The starting design is a helical minibinder of 72 residues, and it has no reliably predicted way of sitting on its target, a WYL domain-containing protein. All structures and outcomes here are computed rather than measured, so real binding may differ.

Target sequence: MSQATTHKRQAPSKSKRHQTPRQKLSLAMHDPDRWVCHITYQDRTGKRTTRLISPIRWAAKQRNLLALCISRGGPRQFTITGIESVELVKASDVLMGDSSVEEMGVTRHA

Starting binder sequence: MKLTPDQAIELLKSLIEFAKGQPPEVKKLIKKLIRGNWLIFVRAMRNMGPAKEEEFMKLMDELMKILDEEDQ

Modelled complex:
Amino acid sequence: MSQATTHKRQAPSKSKRHQTPRQKLSLAMHDPDRWVCHITYQDRTGKRTTRLISPIRWAAKQRNLLALCISRGGPRQFTITGIESVELVKASDVLMGDSSVEEMGVTRHA
Amino acid sequence: MKLTPDQAIELLKSLIEFAKGQPPEVKKLIKKLIRGNWLIFVRAMRNMGPAKEEEFMKLMDELMKILDEEDQ
């Protein structure tokens, strides 16, 4: 019986802590003004890096994630299997310079 | 500041042409500008259709390659 469809998705605040990495990426993808992701990523050579990203969409038949890498300043594809951890971070904390965005978040706009 | 999808694409095209001949100091400033306006670019990408999104990503990748060339 497959009628147990989109039932009440009561995802209270505590479900954010127990969400899978894919669910966290999806949340930030659908609400980029509020959420970004701090990820640990291991590339093909085994090098482990940490990145602050804003997910844009799934790619390569959902094997890859297309994201704008805030720390690097450009779009990049990440292999999902290389993403070792995902943490949701408030975009306001990154954008407003409360942490490590001083060189990026300083407004010198025209 | 808000950019429409078309404005964002035209901005990238202009930045690419401008950046190609610039010294490393100017390239660093352009990269800093892009990172400082990150949310504006993300919002522009989210408002594009698939075709414009792909064009935008290609332009951004090209620009970042120009800016990230191990220019001395």

Every substitution is in the binder. Each design is made from, and compared with, the incumbent, meaning the best design so far.

## Design 1: positions 46, 53 and 60

With Arg46Lys/Glu53Phe/Met60Ile introduced, predicted affinity falls. Position 46 in helix 2 stays positive, while helix 3 trades an acid for an aromatic ring and a methionine for a branched side chain. Neither binder docks convincingly, so contacts cannot explain the loss. The starting design remains the incumbent.

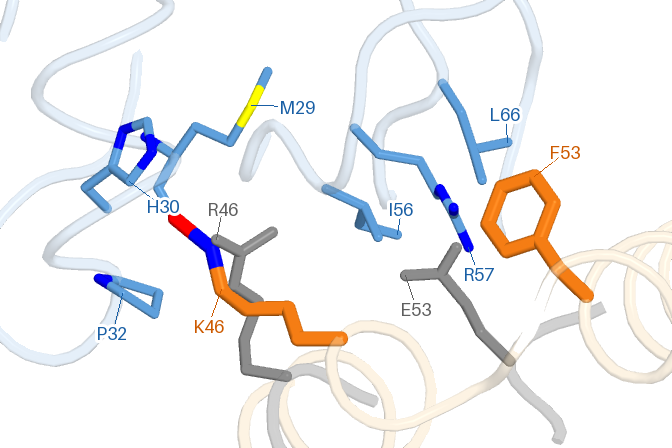
Arg46Lys/Glu53Phe, with old side chains in gray, new ones in orange and target Met29, His30, Pro32, Ile56, Arg57 and Leu66 in blue. The close-ups each come from a single predicted structure, whose polar contacts are dashed; a bond that most other predictions lack is treated as absent in the text.

## Design 2: positions 46, 53 and 57

Against the incumbent, Arg46Lys/Glu53Arg/Met57Val is predicted to make a poorer binder. Helix 3 takes a charge reversal at 53 and a shorter side chain at 57. Valine is a weak helix former, but without a trustworthy pose the cause stays open. The set is dropped.

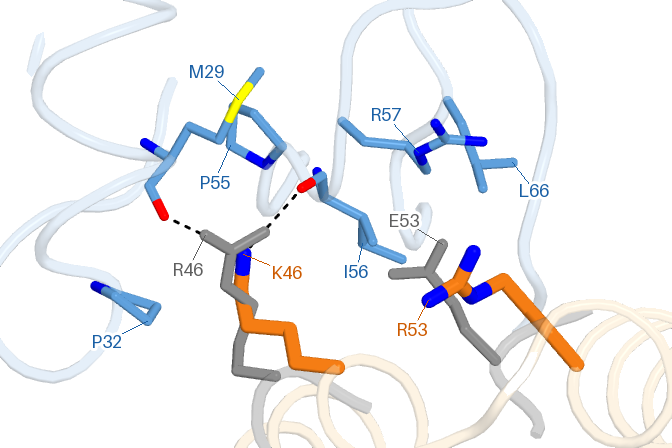
Arg46Lys/Glu53Arg beside target Met29, Pro32, Pro55, Ile56, Arg57 and Leu66.

## Design 3: position 68

Grafting Asp68Asn onto the incumbent improves its modelled grip on the target. A negative charge disappears from helix 3 with little change in shape, and the binder now adopts a credible pose. Asn68 makes no consistent contact with the target, so its benefit is presumably indirect. It is carried forward.

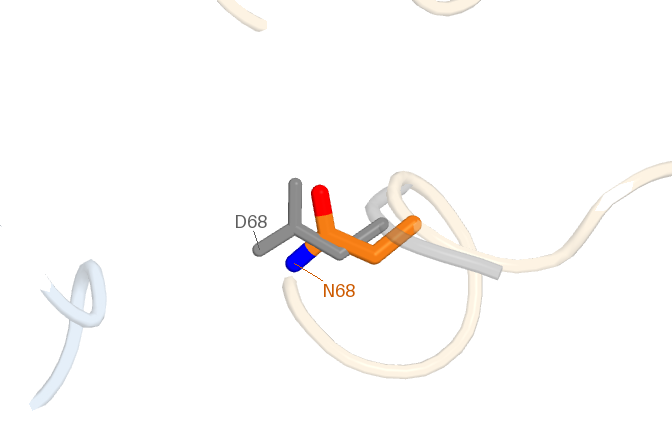
Asp68Asn, with the old binder overlaid on the new pose and no target residue near enough to draw.

## Design 4: positions 28, 60 and 69

The expected consequence of Lys28Glu/Met60Phe/Glu69Ala is stronger binding. In helix 3, Met60 lies against target Gly74 and Pro75, and Phe60 extends that coverage to Gly73. Glycines leave the strand's backbone exposed, which plausibly suits a flat ring. Binder positions 28 and 69 stay out of the interface, though no substitution is tested alone.

Elsewhere, binder Trp38 gains target Val36 and Ala91 while losing Cys69 and its hydrogen bond to Ser54, and binder Val42 leaves target Pro32. All three substitutions are kept.

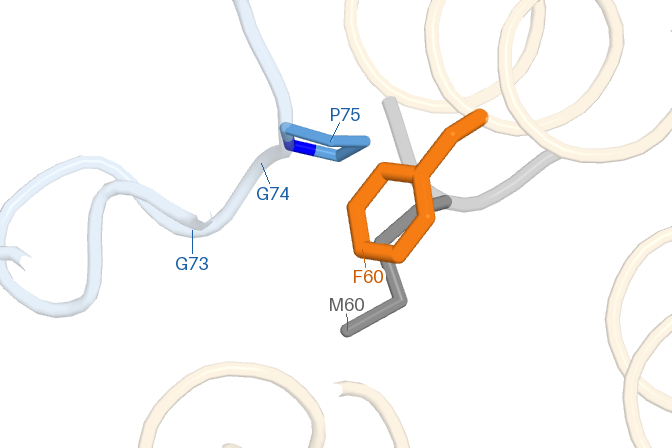
Met60Phe beside target Gly73, Gly74 and Pro75.

## Design 5: positions 39 and 64

With Leu39Ile/Met64Glu in place, computed affinity rises. Leucine and isoleucine at 39, in helix 2, both rest on target Pro32. In helix 3, Met64 only grazes target Arg72 and Gly73, whereas Glu64 forms salt bridges with Arg72 and Arg76. Matching an acid to this basic patch is the likelier source of the gain, although it is not isolated. Both substitutions join the incumbent.

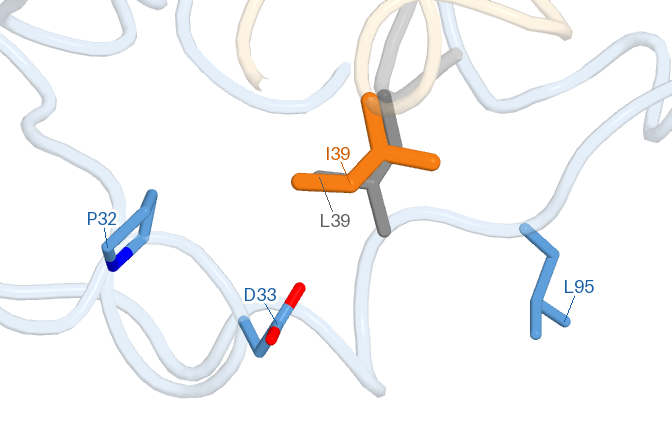
Leu39Ile beside target Pro32, Asp33 and Leu95.

## Design 6: positions 39 and 45

Relative to the incumbent, Ile39Ala/Met45Phe is predicted to give a far poorer binder. Beforehand, Ile39 touches target Pro32, and Met45, also in helix 2, sits against target Ile56, Leu66 and Pro75. Afterwards no dependable pose remains. Alanine may remove needed packing, or a rigid ring may not fit where flexible methionine does. Neither is kept.

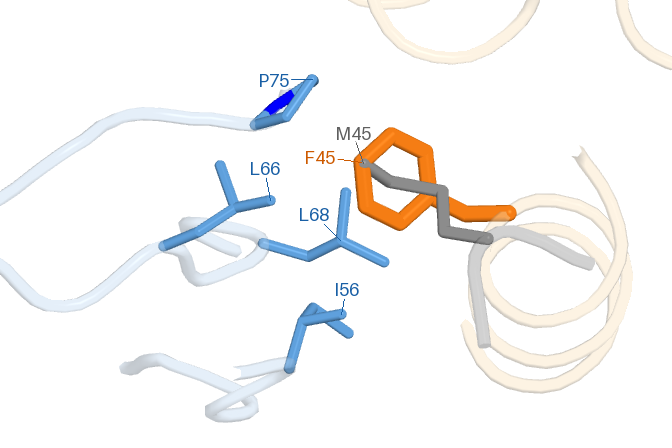
Met45Phe beside target Ile56, Leu66, Leu68 and Pro75.

## Design 7: positions 1 and 46

Adding Met1Ser/Arg46Met to the incumbent tightens its predicted hold. Arg46 hydrogen-bonds to the backbone of target Met29, while Met46 instead nestles against target Met29, Pro32 and Ile56. These are nonpolar neighbours, so a hydrophobic side chain probably serves them better than a charged one. Binder Asp61 also gains a salt bridge to target Arg72, and position 1 has no lasting contact in either form. The pair is carried forward.

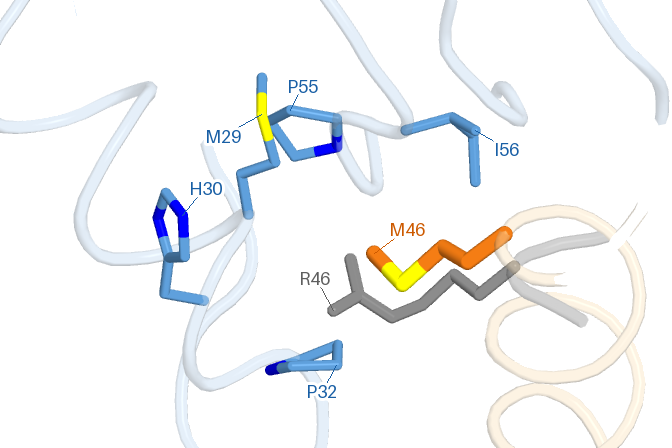
Arg46Met beside target Met29, His30, Pro32, Pro55 and Ile56.

## Design 8: positions 38 and 56

The computed result of Trp38Val/Phe56Leu is much weaker binding. In the incumbent, Trp38 of helix 2 hydrogen-bonds to target Ser54 and lies against Leu68, Cys69, Ile70 and Leu95, while Phe56 of helix 3 has no stable target contact. The new binder cannot be placed with confidence. Valine offers neither the broad surface nor the hydrogen-bond donor of the indole ring, making position 38 the main suspect. Both are discarded.

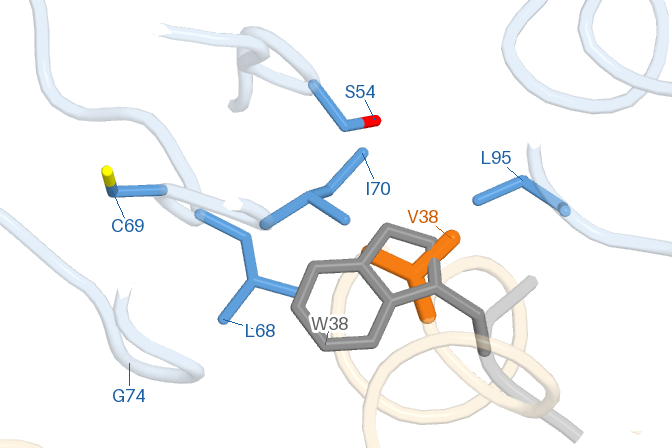
Trp38Val beside target Ser54, Leu68, Cys69, Ile70, Gly74 and Leu95.

## Design 9: positions 41, 46 and 61

With Phe41Tyr/Met46Tyr/Asp61Glu introduced, predicted affinity drops sharply. Position 41 in helix 2 only brushes target Leu68 with either ring. Tyr46 gives up methionine's packing against target Met29, Pro32 and Ile56, perhaps because it is too bulky. Glu61 keeps the charge but loses the salt bridge to target Arg72, and binder Phe60 slips off target Gly73. Any of these losses could contribute, and the incumbent stands.

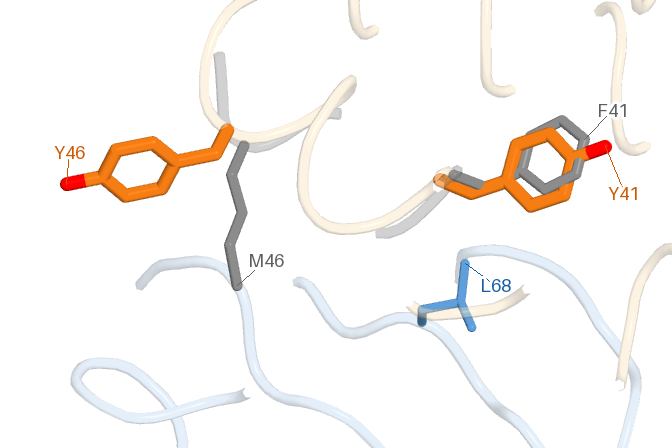
Phe41Tyr/Met46Tyr with target Leu68, the old binder overlaid on the new pose.

## Design 10: positions 10, 61 and 70

Against the incumbent, Glu10Ser/Asp61Asn/Glu70Gly is expected to make a better binder. Position 61 in helix 3 exchanges its salt bridge with target Arg72 for packing against Pro75 and a hydrogen bond to Arg76. A neutral amide may suffice because binder Glu64 already brings charge to this patch. Positions 10, in helix 1, and 70, in the tail, do not engage the target, but indirect effects are possible. All three are adopted.

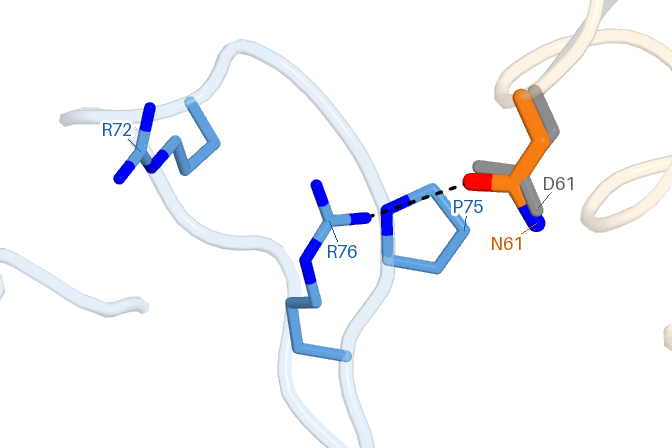
Asp61Asn beside target Arg72, Pro75 and Arg76.

## Design 11: positions 4 and 43

Grafting Thr4Ser/Arg43Lys onto the incumbent loosens its modelled grip. Arg43 in helix 2 both rests on target Pro32 and forms a salt bridge with Asp33; lysine keeps only the bridge. The pose shifts, and binder Trp38 trades its hydrogen bond to target Ser54 and its contacts with Leu68 and Cys69 for packing against Val36, Ser54 and Ala91. Binder position 4, in a loop, stays off the interface. The pair is dropped.

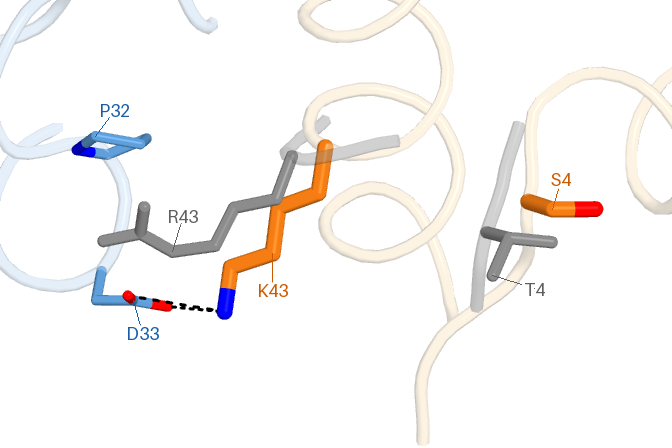
Thr4Ser/Arg43Lys with target Pro32 and Asp33.

## Design 12: positions 2, 25 and 58

The predicted consequence of Lys2Asn/Glu25Lys/Lys58Arg is roughly preserved binding. These residues, in the opening loop, helix 2 and helix 3 respectively, make no persistent target contact before or after, which fits the neutral result. The incumbent is unchanged.

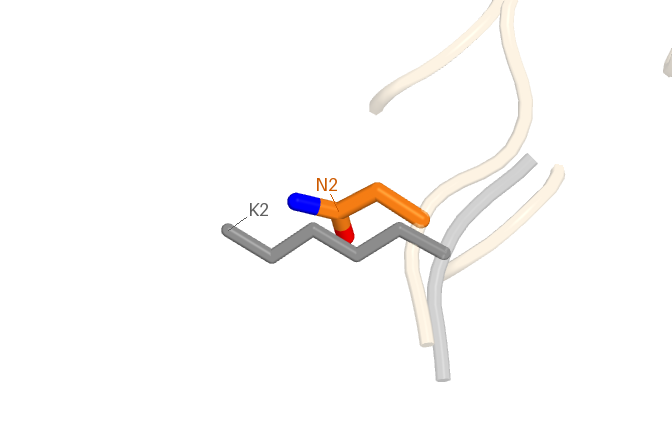
Lys2Asn, with the old binder overlaid on the new pose and no target residue within drawing range.

## Design 13: positions 17, 43 and 54

With Glu17Ala/Arg43Lys/Glu54Lys introduced, computed affinity holds about steady. Positions 17, in helix 1, and 54, in helix 3, lie outside the interface. This time Lys43 retains both the packing against target Pro32 and the salt bridge to Asp33, suggesting that lysine can stand in when it does both jobs. Nothing is carried forward.

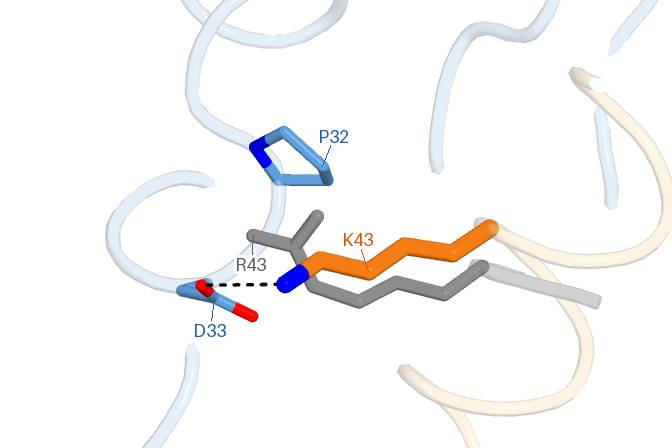
Arg43Lys beside target Pro32 and Asp33.

## Design 14: positions 46, 51 and 71

Compared with the incumbent, Met46Ala/Ala51Lys/Asp71Asn is predicted to leave a far poorer binder. Ala46 loses target Met29 and Pro32 and scarcely reaches Ile56, probably leaving that nonpolar patch unfilled. Binder Trp38 also rearranges as in design 11, losing its hydrogen bond. Binder positions 51 and 71 have no regular target contact in either version. The set is rejected.

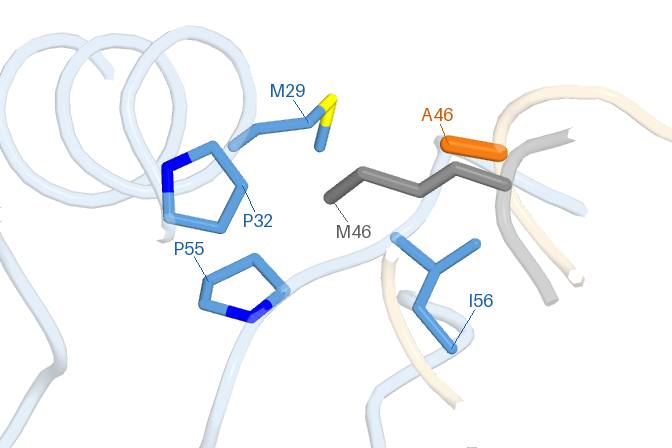
Met46Ala beside target Met29, Pro32, Pro55 and Ile56.

## Design 15: positions 25 and 43

Adding Glu25Lys/Arg43Lys to the incumbent weakens its expected hold. Lys25 stays clear of the target, Lys43 keeps the bridge to target Asp33 but loses Pro32, and binder Met45 loses target Leu68. Across the Lys43 designs, predicted binding falls whenever the Pro32 contact goes, though other substitutions always come along too. The incumbent keeps Glu25 and Arg43.

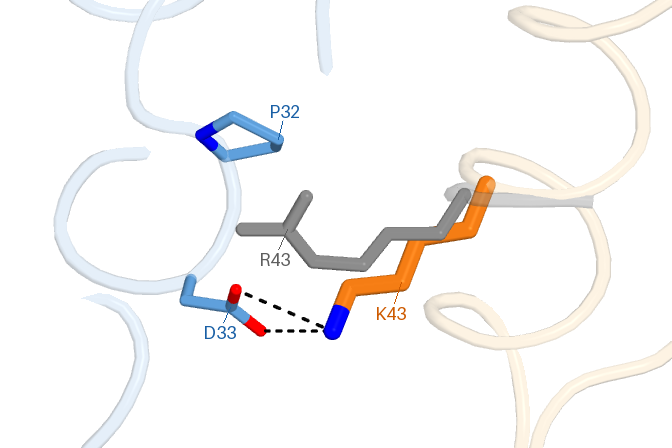
Arg43Lys with target Pro32 and Asp33.

## Design 16: positions 45 and 64

The modelled effect of Met45Ser/Glu64Phe is weaker binding. Met45 lies against target Ile56, Leu66 and Leu68, whereas small, polar Ser45 only skims Ile56 and Leu68. Phe64 settles on target Gly73 and Gly74, giving up glutamate's contact with Arg72 and salt bridge to Arg76.

Binder Met57 gains target Leu68 as binder Val42 loses it, binder Asn68 hydrogen-bonds to the backbone of target Arg72, and binder Phe60 loses target Gly73. The new contacts apparently fail to repay the losses, and neither substitution is kept.

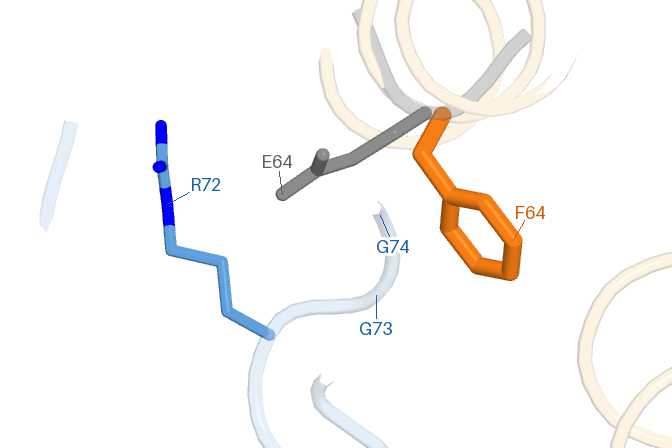
Glu64Phe with target Arg72, Gly73 and Gly74, the old binder overlaid on the new pose.

## The final design and what the target wants

Design 10 is the best overall, with a confidently modelled interface and far better predicted binding than the start. It carries Met1Ser/Glu10Ser/Lys28Glu/Leu39Ile/Arg46Met/Met60Phe/Asp61Asn/Met64Glu/Asp68Asn/Glu69Ala/Glu70Gly.

Final binder sequence: SKLTPDQAISLLKSLIEFAKGQPPEVKELIKKLIRGNWIIFVRAMMNMGPAKEEEFMKLFNELEKILNAGDQ

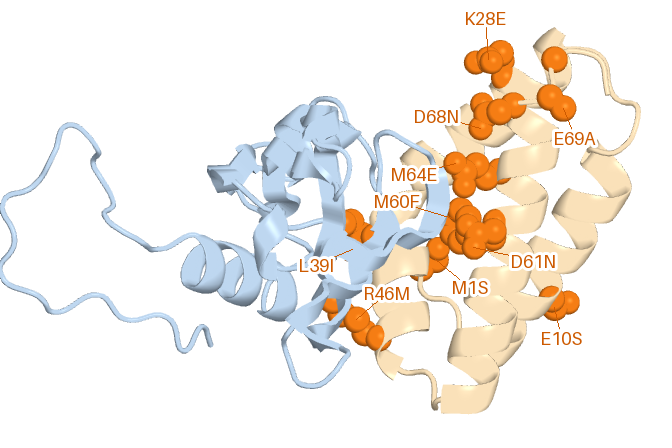
The final complex, with the target in pale blue, the binder in pale orange and side chains that differ from the start as orange spheres.

On helix 2, the predictions favor a largely hydrophobic face. Tryptophan at 38 covers target Leu68, Cys69, Ile70 and Leu95 and hydrogen-bonds to Ser54, supported by packing from binder Arg35, Ile39 and Val42. Flexible methionines suit position 45, against target Ile56, Leu66 and Leu68, and position 46, against target Met29, Pro32 and Ile56. At 43, arginine holds target Pro32 and Asp33 together more dependably than lysine.

On helix 3, they favor phenylalanine at 60 over target Gly73, Gly74 and Pro75, with asparagine at 61 and glutamate at 64 engaging target Arg76. Binder Glu53 pairs with target Arg57, binder Phe56 and Met57 add nonpolar packing, and asparagine is preferred to aspartate at 68, outside the interface.

The predictions argue against shrinking positions 38 or 39, placing small or aromatic side chains at 45 or 46, and removing the acids at 53 or 64. Each of these warnings is inferred from designs that change several residues at once.